Nanobody variants against Ruegeria pomeroyi translation initiation factor IF-1

Target, IF-1: MAKEDTLEFPGVVKELLPNATFRVELENGHEIIAHTAGKMRKNRIRVLAGDKVQVEMTPYDLTKGRINYRFK

Starting nanobody (VHH, 122 residues): QVQLVETGGGLVQPGGSLRLSCTASGFTINDYPMYWVRQAPGKGLEWLSGILRGTDLTSYARSVKGRFTISRDNAKNTLYLQMNSLQPDDTAVYFCVKIDKETLSLLNGSYWGQGTQVTVSS

Here is the predicted structure of the unmutated complex.
Amino acid sequence: MAKEDTLEFPGVVKELLPNATFRVELENGHEIIAHTAGKMRKNRIRVLAGDKVQVEMTPYDLTKGRINYRFK
Amino acid sequence: QVQLVETGGGLVQPGGSLRLSCTASGFTINDYPMYWVRQAPGKGLEWLSGILRGTDLTSYARSVKGRFTISRDNAKNTLYLQMNSLQPDDTAVYFCVKIDKETLSLLNGSYWGQGTQVTVSS
């Protein structure tokens, strides 16, 4: 289900939001609200505004996503 | 009035190729996220691929990545699915789906074509 198939795209973190969520903008200007993936939190990977990230979204809801990793 | 008309389905041997076309009317295809979804006999819906509005940002289900290619021809207002290396498990009705700009959801507010049958059999 959620782990099987997703849409994955790079994006830029535009804003940090409450409860460890982030506003991320894709190349086409589409914005999503994303949480960091559990592995990122386990590894204490910090995400800041301006960071380039990869997000995954479910085809069932393109308004929300998960940050899989931070580039560089 | 919104319409999506899929064509290009048919019977093909294993290992073969088909290109599906989905011609849209009543809206500009480039302005919406567009998907291909299939339903095999007696099975649920399976999302295959999507292309985001205004860009060439595409994504694929693992079952079809490397074999299928989604594309869009804005001049013809047409979405395509190039399907290569087809196998019997690819037998299904294939649907073109327009994702609504406001709901951004496959299940709410999306518009579906009638579907085109693809049968892969020797």

The site on IF-1 combines strand residues, including L7, F9 and H30, with the N-terminal stretch and the loops at E27–N28 and P59–T63. The starting binder meets it with all three CDRs and with framework residues W47, A61 and R62. Numbering is sequential along each chain and follows no antibody scheme. All structures and shifts in binding described here are computed, and none has been checked by measurement. Each trial is made on the running best, initially the starting design.

Trial 1 is R53P, in CDR2. The variant is predicted to be less able to bind the target. Binder R53 makes a backbone hydrogen bond to target N28. Proline restricts the backbone and might disturb the loop here, but the variant has no reliable modelled pose to show this.

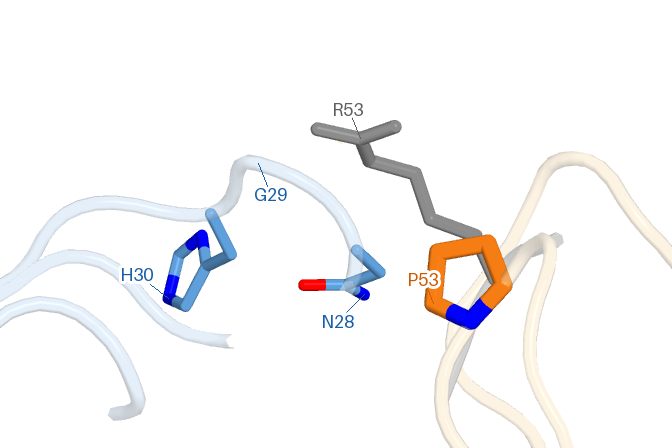
R53P beside target N28, G29 and H30, with the old side chain in gray, the new one in orange and target residues in blue. Each close-up shows one of several predicted models, with close polar atoms joined by dashes; the discussion ignores those that don't recur across predictions.

Trial 2 is Y35L, in CDR1. Predicted affinity is severely compromised. Binder Y35 rests against target P59 and hydrogen-bonds to its backbone. Leucine is shorter and has no hydroxyl, which probably matters, although the variant cannot be placed with confidence.

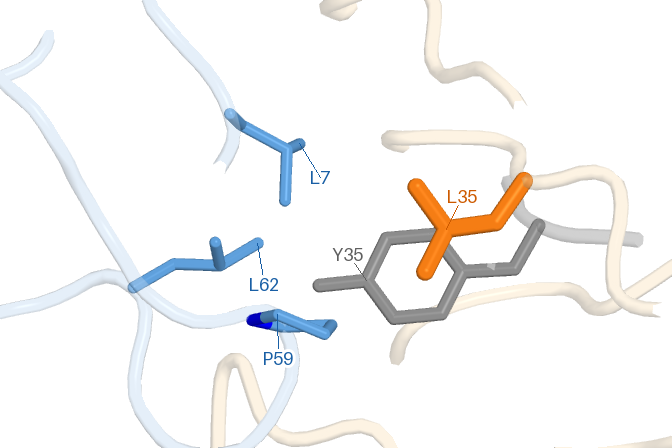
Y35L with target L7, P59 and L62.

Trial 3 combines P33L in CDR1 with R53K. The sequence containing both is predicted to bind more loosely. Binder P33 touches target L62, and the backbone of binder R53 bonds to target N28. The new contacts are uncertain, and neither change can be blamed alone.

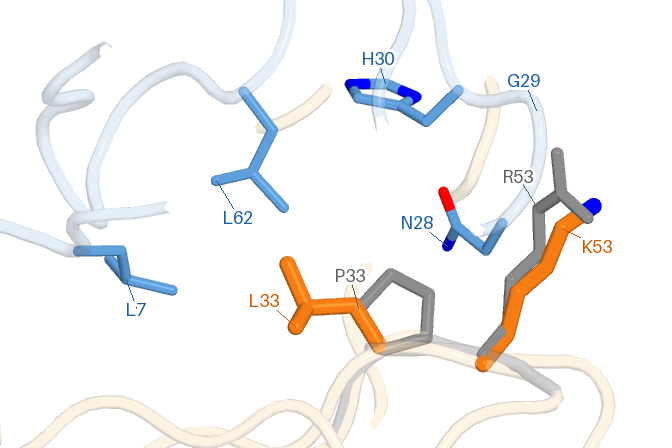
R53K and P33L laid onto the earlier design's pose, with target L7, N28, G29, H30 and L62.

Trial 4 is R53E. This binder is expected to bind less avidly than the running best. Glutamate keeps the backbone bond to target N28 and adds a further hydrogen bond to it, while binder T55 gains contact with target E27. However, binder S59 loses its bond to the target T6 backbone and its contact with target F9. Those losses may outweigh the local gains.

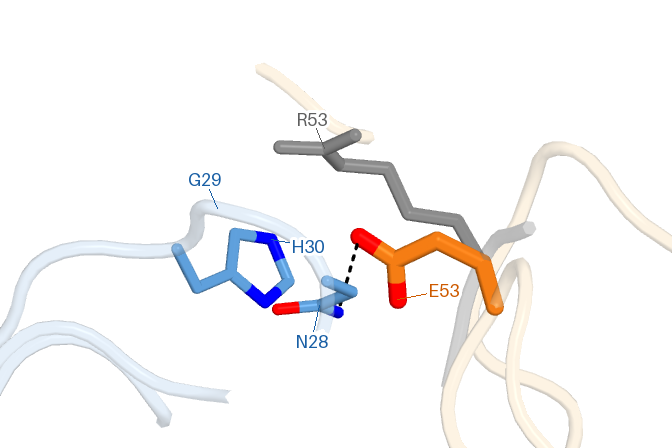
R53E with target N28, G29 and H30.

Trial 5 is P33F. Against the running best, the variant wins on predicted affinity. Phenylalanine keeps the contact with target L62 and also reaches target H30. In CDR2, binder L52 now touches target L26 and N28, and binder T55 touches target E27. A large nonpolar ring plausibly fills the space between a leucine and a histidine better than proline does. P33F is carried forward.

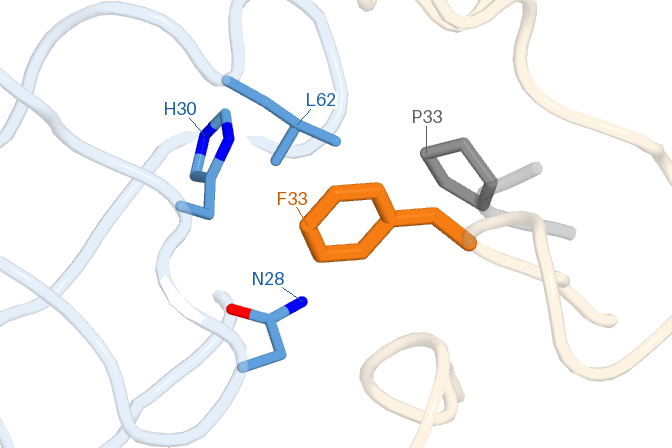
P33F with target N28, H30 and L62.

Trial 6 is F33G. The change is predicted to leave the binder far less able to bind. Glycine has no side chain to replace the ring lying against target H30 and L62. Lost packing is the likely cause, though no dependable pose is available.

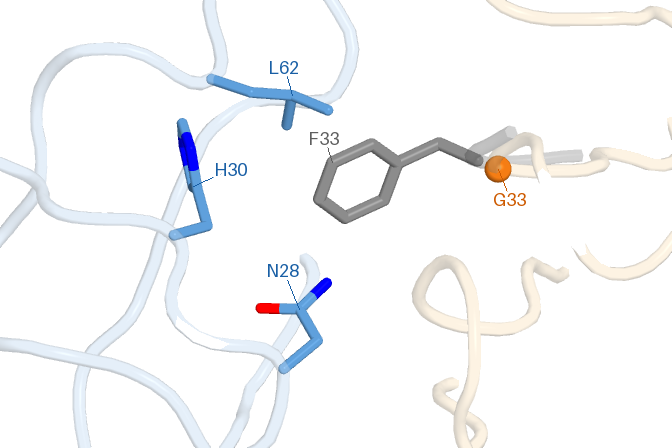
F33G with target N28, H30 and L62.

Trial 7 is L52F, in CDR2. Computed affinity falls sharply. Binder L52 sits against target F9, L26 and N28, whereas phenylalanine leaves N28 and adds target L7 and M57. Elsewhere, binder Y35 parts from target L7, binder W47 parts from target T6, and binder S59 loses its bond to the target E8 backbone. The larger ring seems to make its contacts at its neighbours' expense.

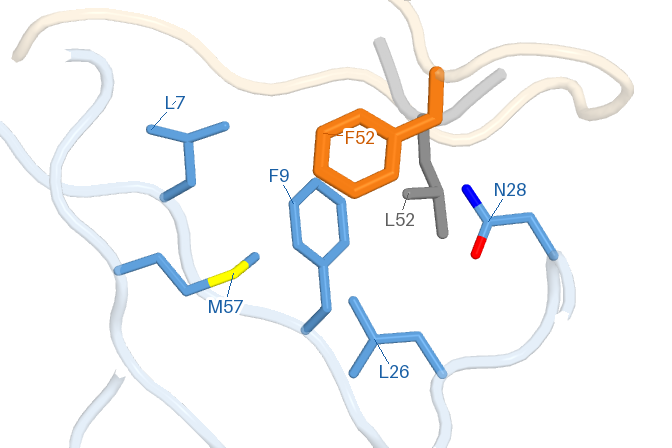
L52F with target L7, F9, L26, N28 and M57.

Trial 8 pairs T55S in CDR2 with L107D in CDR3. The resulting sequence is predicted to bind more tightly. Binder T55 touches target E27 and N28, while serine stays against E27 and hydrogen-bonds to it. Binder D107 lies against target Y60, as the leucine does, and binder L52 loses contact with target L26. The new hydrogen bond is a possible explanation, but neither change is tested alone. Both are carried forward.

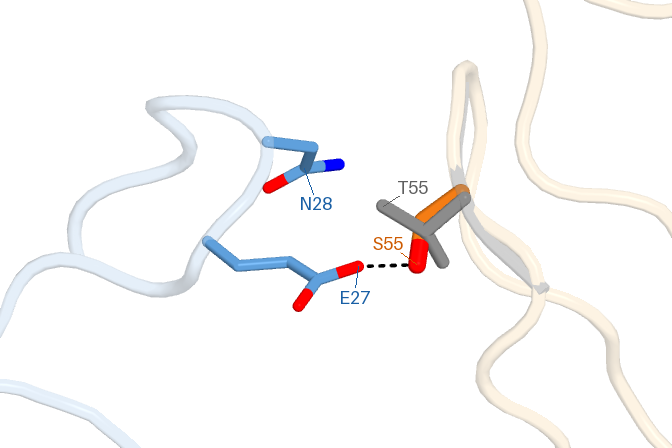
T55S with target E27 and N28.

Trial 9 is I99F, in CDR3. The binder is expected to bind much less avidly than the running best. Binder I99 only grazes target L62, and phenylalanine makes fuller contact with it. Meanwhile, binder Y35, W47 and S55 lose their packing against target L7, T6 and E27, respectively. Added bulk may again be pushing other parts of the interface apart.

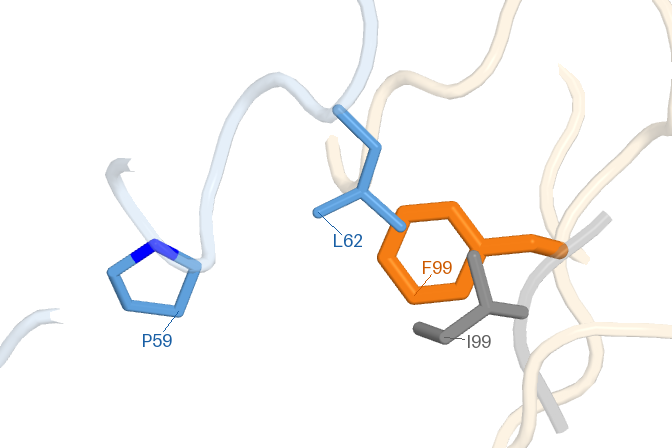
I99F with target P59 and L62.

Trial 10 combines F33H with L106V in CDR3. Against the running best, the variant loses heavily on predicted affinity. Binder H33 keeps target L62 but no longer reaches target H30. Binder L106 touches target P59 and Y60 and shares a backbone hydrogen bond with P59, while valine retains only the Y60 contact. Binder S55, L57 and R62 gain contacts with target N28, L26 and E4, respectively. Set against that, binder Y35 leaves target L7, binder L52 leaves target N28, and binder S55 loses its bond to target E27. Either change, or both, could be responsible.

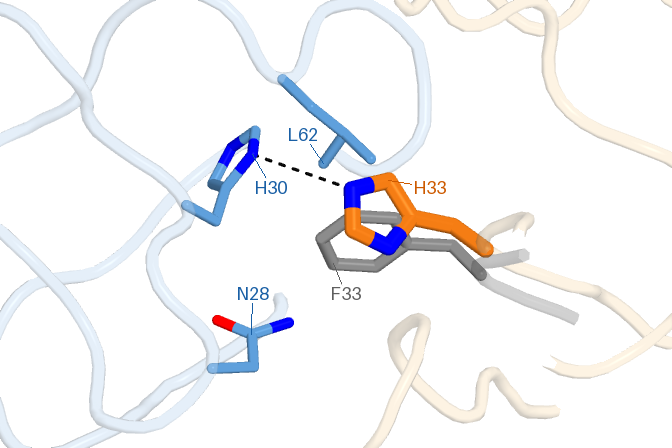
F33H with target N28, H30 and L62.

Trial 11 is Y35H. The variant is predicted to be less able to bind. Histidine still touches target L7 but loses both the packing against target P59 and the bond to its backbone. Together with Y35L, this suggests that the position needs tyrosine's long ring and terminal hydroxyl.

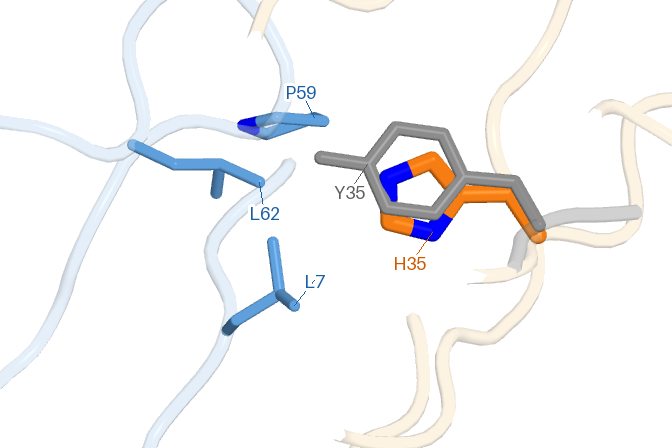
Y35H with target L7, P59 and L62.

Trial 12 is R53P, now on a binder carrying F33, S55 and D107. Predicted affinity improves. The backbone bond to target N28 persists, presumably through the carbonyl, since proline has no amide hydrogen. The contacts explain neither the gain nor the contrast with trial 1. A stiffer loop may help only once the surrounding residues have changed. R53P is carried forward.

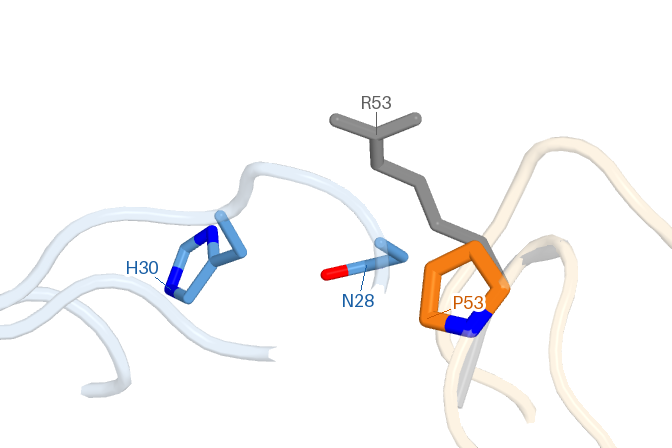
R53P with target N28 and H30.

Trial 13 is L52I. The sequence containing it is predicted to bind more loosely. In the running best, binder L52 once more touches target L26 as well as F9 and N28, and isoleucine loses the L26 contact. The two side chains are the same size, so the position of the branch probably matters.

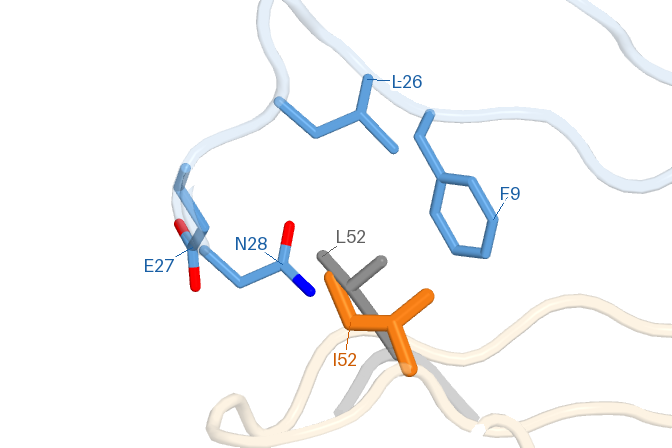
L52I with target F9, L26, E27 and N28.

Trial 14 is S59M, in CDR2. This binder is expected to bind far less avidly than the running best. Methionine retains serine's contacts with target L7 and F9 but loses the hydrogen bonds to the backbone of target T6 and E8. Binder Y35 and W47 also part from target L7 and T6, and binder S55 loses its bond to target E27. A small hydroxyl side chain appears to suit this close approach to the target's backbone better than a long nonpolar one.

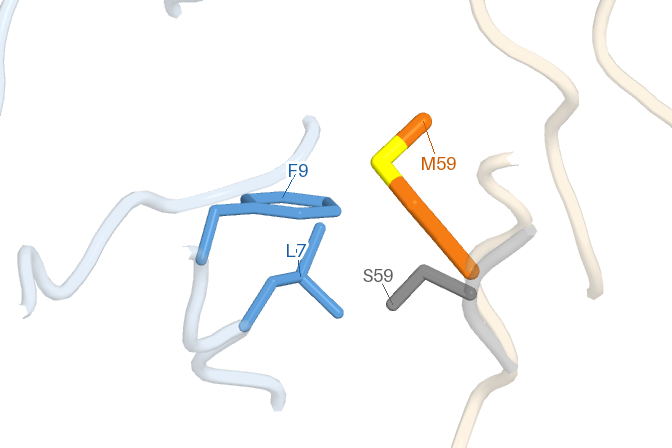
S59M with target L7 and F9, the old binder laid onto the new pose.

Trial 15 is P53M. Against the running best, the variant loses on computed affinity. Both residues make the backbone bond to target N28, so the contacts offer no explanation. The result is compatible with proline helping through loop shape in this background.

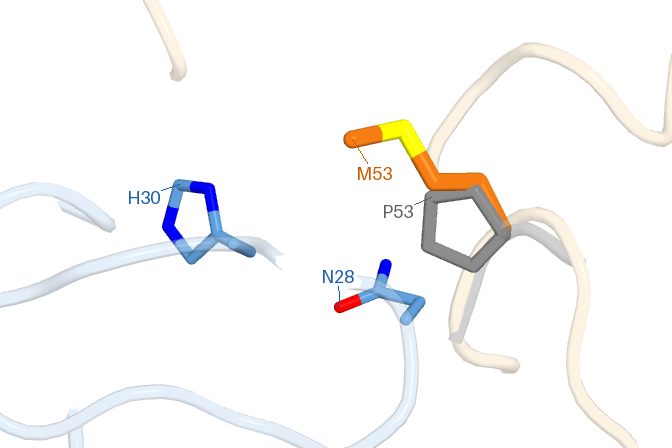
P53M with target N28 and H30.

Trial 16 is L104G, in CDR3. The change is predicted to leave the binder much less able to bind. The backbone-to-backbone bond with target L62 survives, but the packing against target H30, L62 and T63 disappears, and binder L106 no longer rests on target P59. The leucine side chain therefore seems to supply much of this position's contribution.

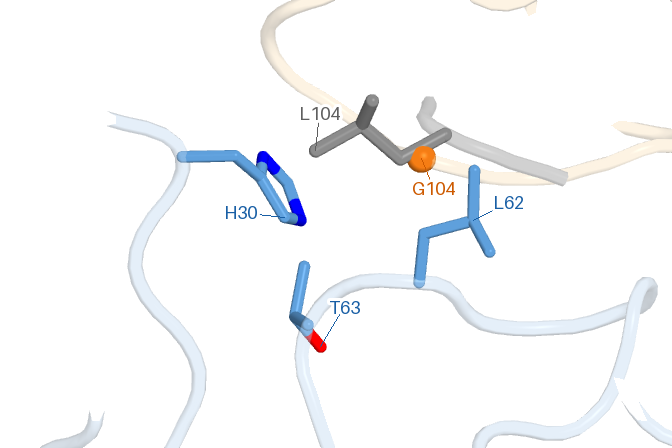
L104G with target H30, L62 and T63.

The best design overall comes from trial 12 and carries P33F, R53P, T55S and L107D. It is predicted to bind far better than the start, and its interface is modelled with confidence.

Final sequence: QVQLVETGGGLVQPGGSLRLSCTASGFTINDYFMYWVRQAPGKGLEWLSGILPGSDLTSYARSVKGRFTISRDNAKNTLYLQMNSLQPDDTAVYFCVKIDKETLSLDNGSYWGQGTQVTVSS

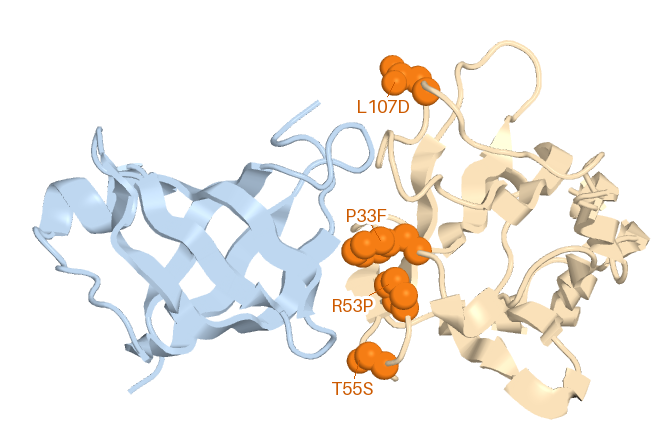
The whole final complex, with the target in pale blue, the binder in pale orange and the side chains that differ from the start as orange spheres.

For this target, the predictions favor nonpolar cover over target H30 and L62, supplied by phenylalanine at binder position 33 and leucine at 104. They favor hydroxyl side chains where the target's backbone is within reach: binder Y35 at target P59, and the small binder S59 at target T6 and E8. At binder position 52, leucine suits the patch around target F9 and L26 better than isoleucine or phenylalanine. Proline is favored at binder position 53, but only in the later background, and binder S55 and D107 are supported only as a pair. Binder W47 and R62 engage the target's N-terminal stretch, the latter through a salt bridge to target D5, though neither is varied.

The predictions argue against reducing binder positions 33 or 104 to glycine, giving up the hydroxyls at 35 or 59, and placing phenylalanine at 52 or 99, where extra local contact comes with losses elsewhere in the interface.